# Substitutions in a minibinder against dephospho-CoA kinase

The target was bacterial dephospho-CoA kinase.

Target sequence: MVTILGITGGIGSGKSTASKILGELGAFVIDADVVGHKIYQPDTPAWREIVETFGDEVIASDRTIDRTKLGAIVFSAPEKLEALNKITHGKIYSYIQGQIDYIRAHDPNRVIAVEAAILLEAGWRSLVEALWVVVASEDVVINRLQTYKNMSEDQARARINAQMTNDERIAQADQVIWNNGELHDLQQAVETSWQRLNG

Starting binder sequence: SISEADLSPSARRMLRYLQREFFQFLDDHNDDDDLDENKKAFEKFDKKMEKLINDGDYSEDEKEVLKAFMSRMAKAFGFLFGISDE

Backbone model:
Amino acid sequence: MVTILGITGGIGSGKSTASKILGELGAFVIDADVVGHKIYQPDTPAWREIVETFGDEVIASDRTIDRTKLGAIVFSAPEKLEALNKITHGKIYSYIQGQIDYIRAHDPNRVIAVEAAILLEAGWRSLVEALWVVVASEDVVINRLQTYKNMSEDQARARINAQMTNDERIAQADQVIWNNGELHDLQQAVETSWQRLNG
Amino acid sequence: SISEADLSPSARRMLRYLQREFFQFLDDHNDDDDLDENKKAFEKFDKKMEKLINDGDYSEDEKEVLKAFMSRMAKAFGFLFGISDE
């Protein structure tokens, strides 16, 4: 029985809505962006490695990371920005694994859904037992980006073209969830896939 | 292709402007903890800067360099604010 799902999708695909529906169905949702925010708190492993790597000058008087000072260091030096990237991705991975381990020890039958836009790019496939990919056609995504983010069509196409393609994501998926329609259609698709997972 | 060192004086001035505006953005939002509001604020910033690049009298090679610089800003924003998408 699969208890650890990965949920991913491209810009405008609706992956966060799919994850919210999974939460309503009983999954414990781990949002990688929320985790990324938490690992920067004082005395976390990421915080300590940032201080060791960039110096204590990047720390404010309340011991939080000073974004302006860290930004000034990493922005001008691509190798330093890459160092920060490796610290954060590795620590996010470890934090999510720890959450999975904790939940499995305390609620072993609970389905866990790890939501991450960069799940494939960051190499986090090994965190999960099955991968669900939320997909929307290009024209649907363009319309959503124009509506939600006030992008021109050219800007929307540029964002789509900068990402992994739908075909590349689908090729790695255990389940594809199409989101070209209304919320009701997505709800039904997620519920159907959820029932197959359990039964 | 060309590097940042190869930019015309006007494109180099735009590069310095983009950097100054990004650091002002960081300063303005340094203490903000609302993930969704920080994402929205950066999206508005990014769109504004991209419009300035597109509207400027730069070669296509120069626009590519300036947009690569914007991509580096977006990556830095993500790591500095604990955001892993885009």
């Amino acid at each position: 029985m699969v208890t650890i799902l990965g949920i991913t999708g491209g810009i405008g695909s609706g992956k966060s809505t799919a994850s919210k529906i999974l939460g309503e169905l009983g999954a414990f949702v781990i949002d990688a962006d929320v985790v990324g925010h938490k690992i920067y708190q004082p005395d976390t492993p990421a915080w300590r490695e940032i201080v060791e790597t960039f110096g204590d000058e990047v720390i404010a008087s309340d011991r939080t990371i000073d974004r302006t000072k860290l930004g000034a260091i990493v922005f001008s030096a691509p190798e330093k920005l890459e160092a920060l990237n490796k610290i954060t991705h590795g620590k996010i991975y470890s934090y999510i694994q720890g959450q999975i381990d904790y939940i499995r020890a305390h609620d072993p039958n609970r389905v866990i859904a790890v939501e991450a836009a960069i799940l494939l790019e960051a190499g986090w496939r090994s965190l999960v037992e099955a991968l669900w990919v939320v997909v929307a056609s290009e024209d649907v995504v363009i319309n959503r980006l124009q509506t939600y983010k006030n992008m021109s069509e050219d800007q929307a196409r540029a964002r789509i073209n900068a990402q992994m393609t739908n075909d590349e994501r689908i090729a790695q998926a255990d389940q594809v969830i199409w989101n070209n329609g209304e919320l009701h259609d997505l709800q039904q698709a997620v519920e159907t896939s959820w029932q197959r997972l359990n039964g | 292709s060309i590097s940042e060192a190869d930019l015309s004086p006007s494109a180099r001035r735009m590069l310095r402007y983009l950097q100054r505006e990004f650091f002002q953005f960081l300063d303005d939002h340094n203490d903000d903890d609302d993930l969704d509001e920080n994402k929205k604020a950066f999206e508005k910033f990014d769109k504004k800067m991209e419009k300035l690049i597109n509207d400027g009298d730069y070669s296509e090679d120069e626009k590519e360099v300036l947009k690569a610089f914007m991509s580096r800003m977006a990556k830095a924003f993500g790591f500095l604010f604990g955001i892993s998408d885009e």

All structures and binding effects described here were predicted by a model, and none was measured experimentally.

## Step 1: F79I

With F79I, the starting design was predicted to be far outperformed as a binder. In the binder's third helix, Ile79 kept the backbone hydrogen bond to target Tyr40 and the packing against Leu81, Leu84 and Asn85. Contact with target His89 disappeared, as did the bond from binder Gly82 to target His37. The smaller, branched side chain may fit better, although the contacts alone did not explain the gain. This variant became the working design.

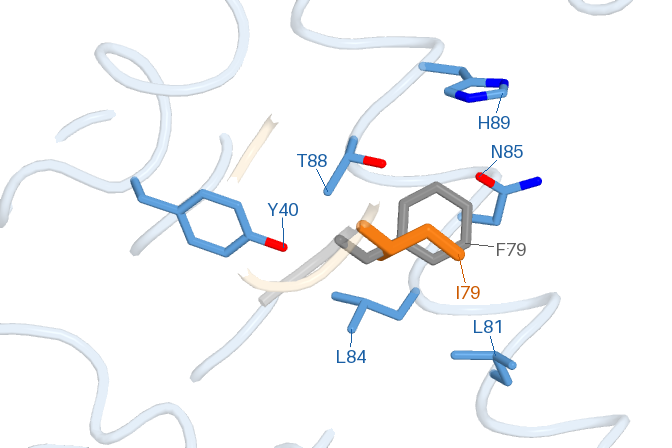
F79I near target Tyr40, Leu81, Leu84, Asn85 and His89, with the old side chain gray, the new one orange and target residues blue. These views use one predicted model apiece and draw its polar contacts as dashes; the text goes by what most predictions agree on, which may be fewer bonds.

## Step 2: L26M/E86A

The L26M/E86A variant underperformed the working design in predicted binding. Binder Met26 lay against target Thr68, as leucine had. At the binder's terminus, Ala86 replaced glutamate's glancing contacts with a backbone hydrogen bond to target Arg159. Neither change clearly explained the decline.

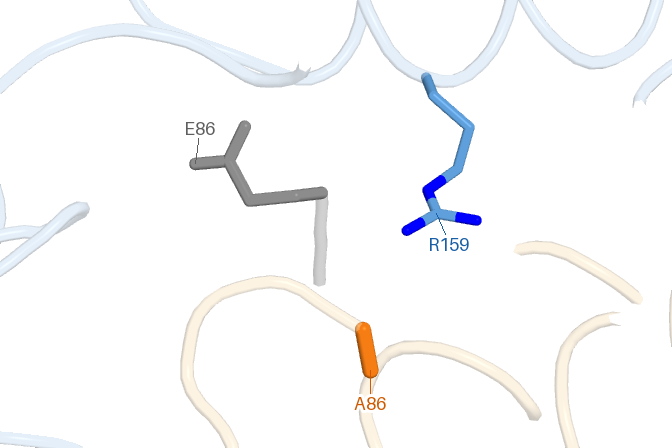
E86A near target Arg159, with the old binder overlaid on the new pose.

## Step 3: F22Y

With F22Y, recognition of the target was predicted to deteriorate. Phe22, in the binder's first helix, had rested against target Phe75, whereas tyrosine only grazed it. Binder Gln19 also lost contact with that ring. The added hydroxyl probably suited this hydrophobic cluster poorly, despite new packing further along the helix.

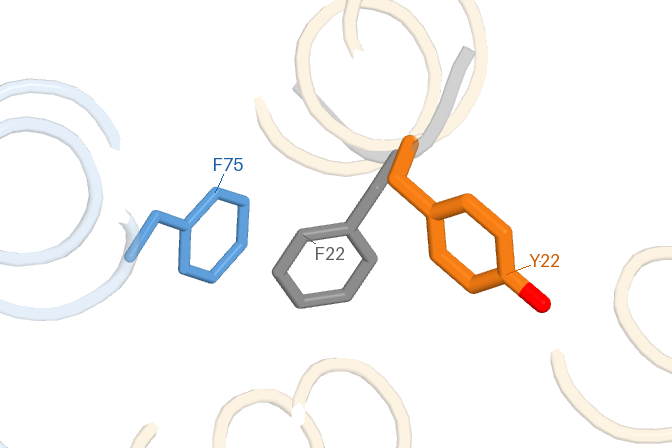
F22Y beside target Phe75.

## Step 4: D32S/K75R

Once the binder acquired D32S/K75R, the modelled complex was more stable. Binder Ser32 preserved the loop's backbone hydrogen bond to target Arg67. Binder Arg75 kept the salt bridge to target Glu82 but lost lysine's packing against Leu81. Arginine may pair better with that carboxylate, but neither substitution was tested alone. Both were carried forward.

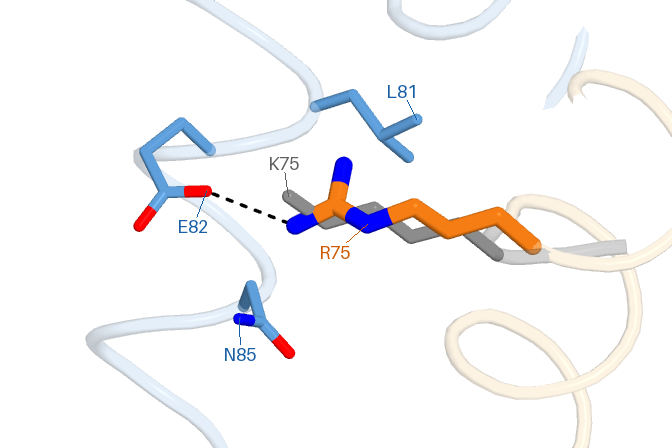
K75R near target Leu81, Glu82 and Asn85.

## Step 5: E43N

By the model's reckoning, the E43N variant bound about as well as the working design. Position 43, in the binder's second helix, exchanged packing and a salt bridge with target Lys149 for a backbone hydrogen bond to target Gln155. The trade appeared even and was not adopted.

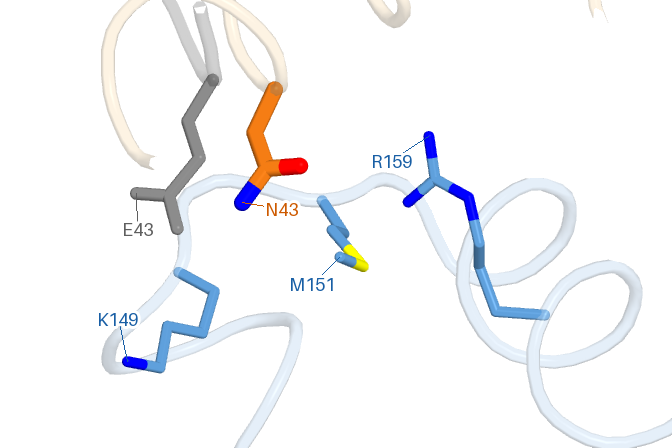
E43N near target Lys149, Met151 and Arg159.

## Step 6: E43N/E86F

With E43N/E86F, the working design was roughly matched in predicted binding and stayed in place. Binder Asn43 hydrogen-bonded to target Gln155 and Arg159, while binder Phe86 lay against that arginine and bonded to it through the backbone. These gains may only have offset the lost bridge to target Lys149.

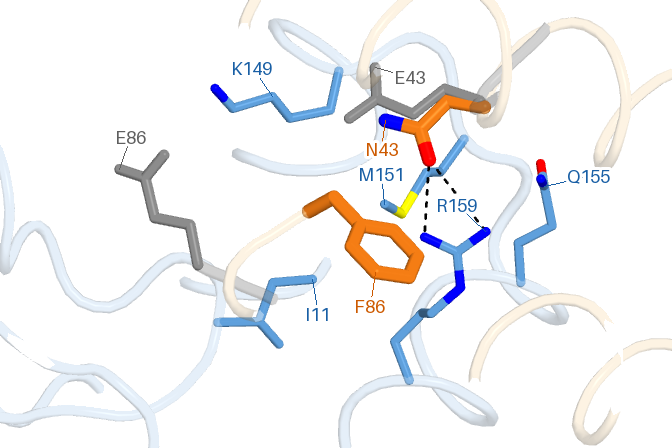
E86F and E43N near target Ile11, Lys149, Gln155 and Arg159, with the old binder overlaid on the new pose.

## Step 7: A68S/D85S/E86R

When A68S/D85S/E86R was made, predicted recognition deteriorated sharply. Binder Ser85 gave up aspartate's salt bridge to target Arg159, and binder Arg86 brought a positive charge near that same residue. Salt bridges to target Asp33 and Lys149 also disappeared. Binder position 68 made no steady contact in either form, so the tail's altered charge was a plausible but unisolated cause.

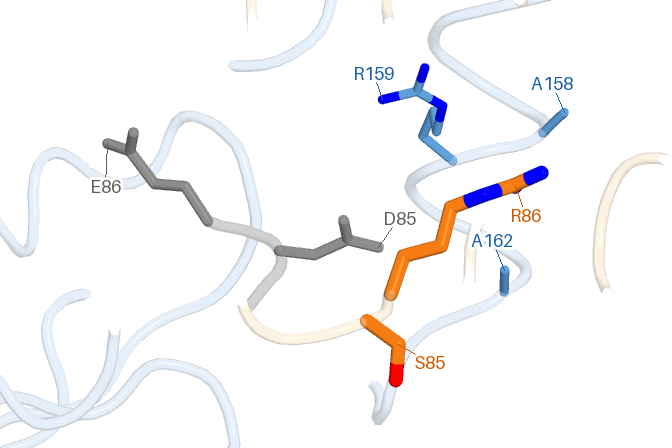
E86R and D85S near target Ala158, Arg159 and Ala162, with the old binder overlaid on the new pose.

## Step 8: E43N/E50F/R75K

With E43N/E50F/R75K in the binder, the computed complex was about as stable as before. In the second helix, Phe50 spread across target Asp154, Gln155 and Ala158, where glutamate had met only Gln155. Binder Asn43 again traded target Lys149 for Gln155 and Arg159, and binder Lys75 retained the bridge to target Glu82. Reverting to lysine may have masked a gain. The set was not kept.

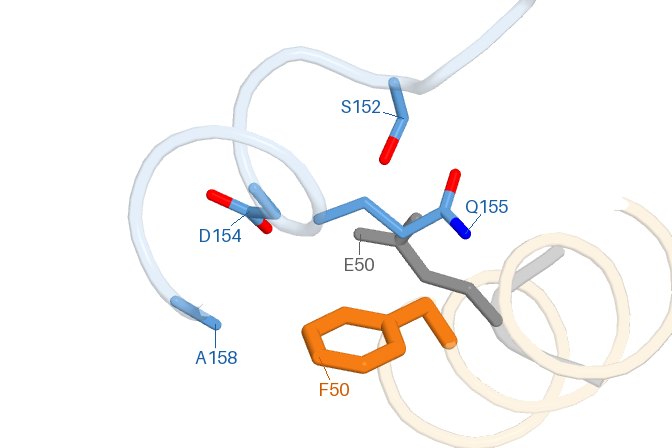
E50F near target Ser152, Asp154, Gln155 and Ala158.

## Step 9: D6S/R75I

The model rated D6S/R75I a far weaker binder than the working design. Binder Ile75 could not form the salt bridge to target Glu82 and only brushed Leu81. Some packing against target Gly71 and Phe75 was lost too, along with the bridge to Asp33. Binder position 6 had no steady contact before or after, making R75I the likelier cause.

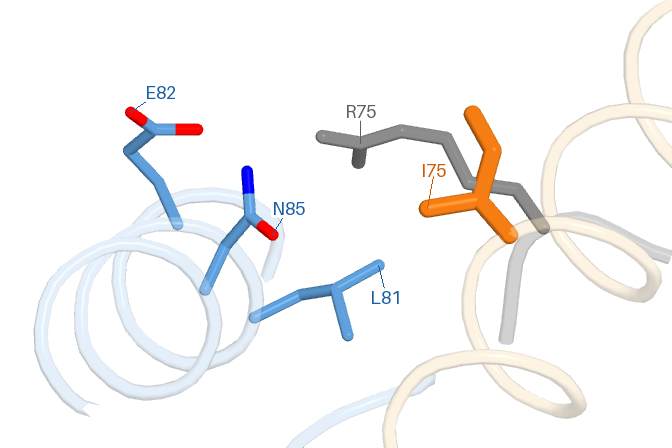
R75I near target Leu81, Glu82 and Asn85.

## Step 10: D46S

With D46S, the working design was predicted to be about equalled as a binder, and it was retained. Binder Asp46 had only skimmed target Arg159, and serine likewise skimmed target Gln155. This second-helix position apparently contributed little in this background.

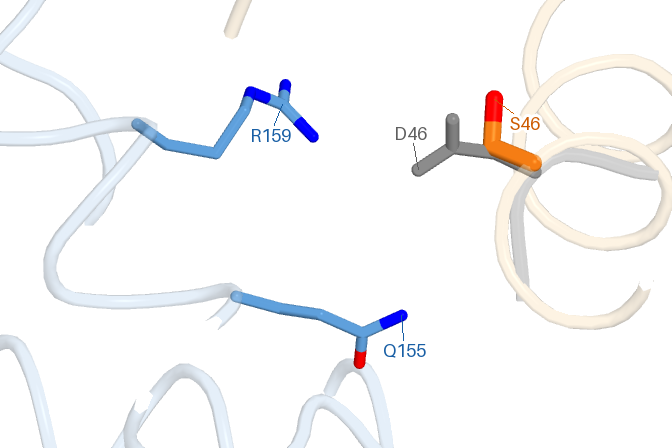
D46S near target Gln155 and Arg159.

## Step 11: E43N/E50F/E86F

The E43N/E50F/E86F variant outperformed the working design in predicted binding. Binder Phe50 covered target Asp154, Gln155 and Ala158, while binder Asn43 left target Lys149 to bond with Gln155 and Arg159. Binder Phe86 and Phe42 both settled against that arginine, whose flat guanidinium group suits aromatic rings.

Only E50F distinguished this variant from step 6, suggesting that its broader packing helped in this background. All three substitutions were carried forward.

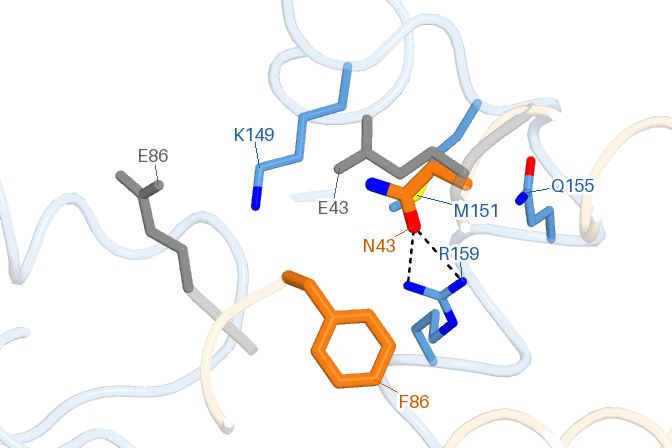
E86F and E43N near target Lys149, Met151, Gln155 and Arg159, with the old binder overlaid on the new pose.

## Step 12: F23E/L52Y/I79F

After F23E/L52Y/I79F, predicted recognition worsened. Binder Phe23 had covered target Gly71, Ala72 and Phe75, a nonpolar patch ill suited to glutamate, which made only slight contact with Thr68. Binder Phe79 regained target His89 but reversed the favorable first step, and binder position 52 remained without steady contact. Either F23E or I79F could explain the decline.

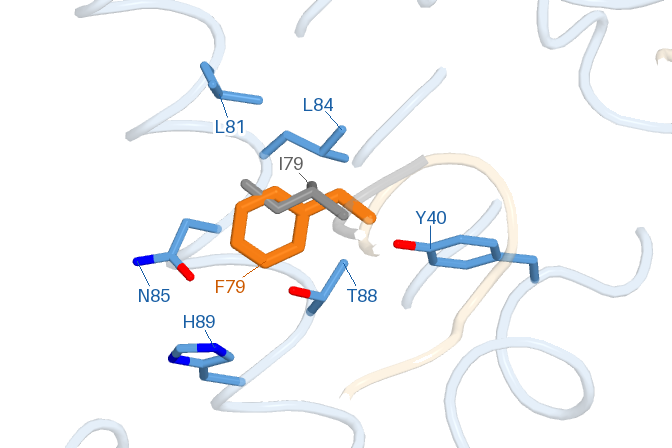
I79F near target Tyr40, Leu81, Leu84, Asn85 and His89.

## Step 13: S32N

When the binder acquired S32N, the modelled complex stayed about as stable, and Ser32 was retained. Serine and asparagine both bonded to target Arg67 through the backbone, as aspartate had, which probably explains the tolerance.

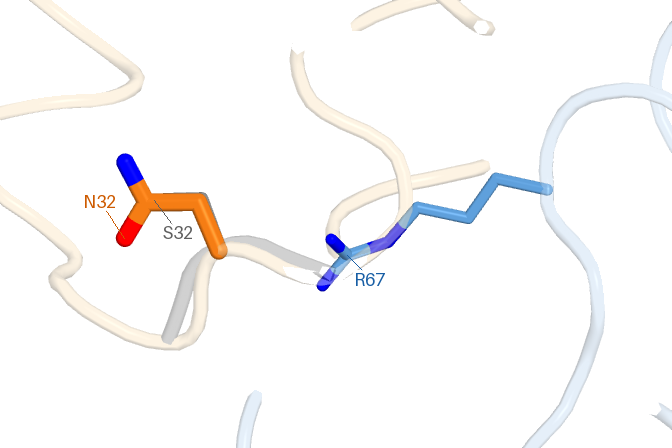
S32N beside target Arg67.

## Step 14: Q19Y/N30Y

In the model's estimate, Q19Y/N30Y was about as good a binder as the working design. Binder Tyr19 maintained contact with target Phe75. Binder Tyr30 reduced asparagine's hydrogen-bond network with target Asp66, Arg67 and Thr68 to a backbone bond with Arg67. The contacts did not explain why this cost so little. Neither substitution was kept.

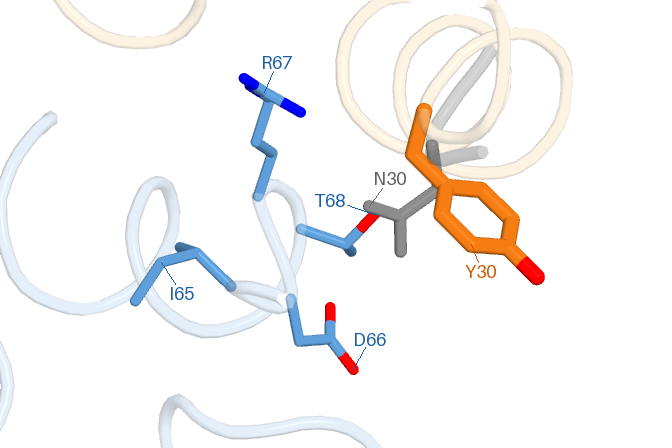
N30Y near target Ile65, Asp66, Arg67 and Thr68.

## Step 15: L26Q/N30K/D85Y

Against L26Q/N30K/D85Y, the working design remained by far the better predicted binder. Binder Gln26 exchanged packing against target Thr68 for a bond to the Arg67 backbone. Binder Lys30 lost asparagine's network, and binder Tyr85 traded a salt bridge with target Lys15 for wider contact with Ile11, Ile118 and Gln163. The first helix also lost packing against target Gly71 and Phe75. The losses may have compounded, but no single cause was isolated.

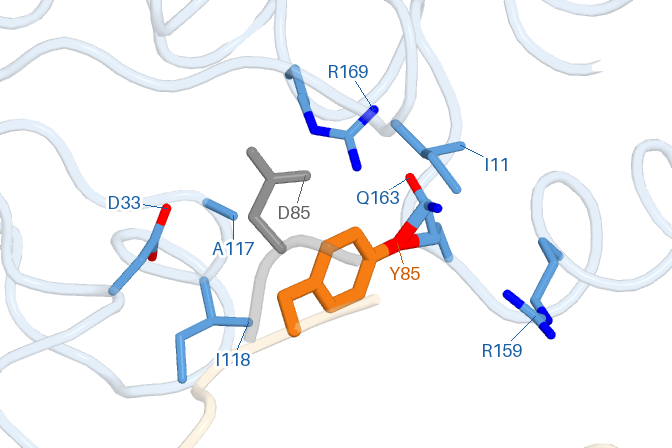
D85Y near target Ile11, Asp33, Ala117, Ile118 and Gln163.

## Step 16: I79V/D85N

The I79V/D85N variant's predicted binding roughly paralleled that of the working design, which was kept. Binder Val79 preserved isoleucine's contacts, consistent with a preference for compact, branched side chains. Binder Asn85 lost the bridge to target Lys15 but also removed a negative charge near target Glu115, changes that may have cancelled.

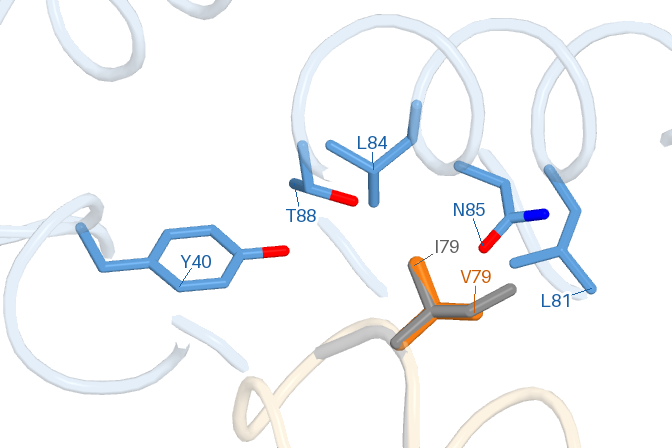
I79V near target Tyr40, Leu81, Leu84 and Asn85.

## Step 17: N30Q/D46S/G82K

With N30Q/D46S/G82K, recognition was predicted to deteriorate greatly. Binder Gln30 still bonded to target Asp66, Arg67 and Thr68. Binder Ser46 kept target Gln155 but lost the salt bridge that aspartate now made with Arg159. Binder Lys82 pressed against target Gly36 and Tyr40 and placed a positive charge near Arg67. Repulsion and the loss of glycine's flexibility may have disturbed the loop, although G82K was not tested alone.

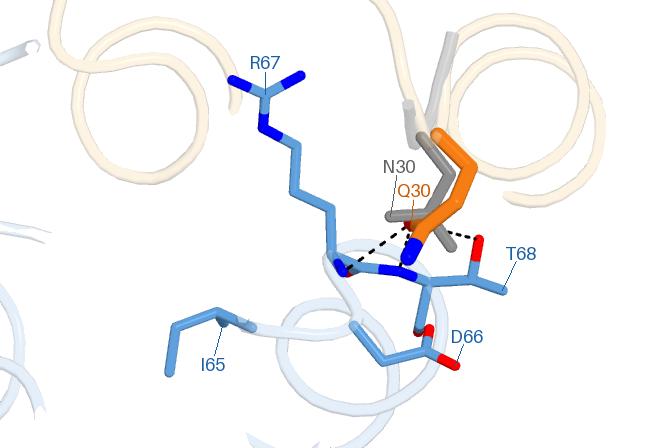
N30Q near target Ile65, Asp66, Arg67 and Thr68.

## Final design

The best design came from step 11 and carried D32S/E43N/E50F/K75R/F79I/E86F. It was predicted to bind far better than the starting design.

Final sequence: SISEADLSPSARRMLRYLQREFFQFLDDHNDSDDLDENKKAFNKFDKKMFKLINDGDYSEDEKEVLKAFMSRMARAFGILFGISDF

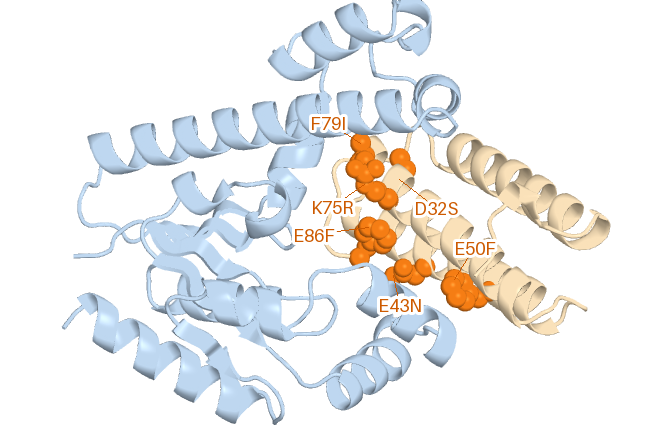
The final complex, with the target pale blue, the binder pale orange and side chains that differ from the start as orange spheres.

## What the predictions favored

The clearest preference was for a compact, branched hydrophobic residue at binder position 79, against target Leu81, Leu84 and Asn85. The predictions also favored keeping binder Phe22 and Phe23 around target Phe75. Evidence from combined substitutions supported a positive residue at binder position 75 facing target Glu82, and binder Asn43, Phe50 and Phe86 together along target Asp154 to Arg159. The binder loop beside target Arg67 relied largely on backbone bonds and tolerated some variation.

The predictions argued against phenylalanine at binder position 79 and tyrosine at 22. Less certainly, because these changes came in groups, they disfavored charge at binder position 23, a polar residue at 26, loss of the positive charge at 75, and positive side chains at 30, 82 or 86, near target Arg67 or Arg159.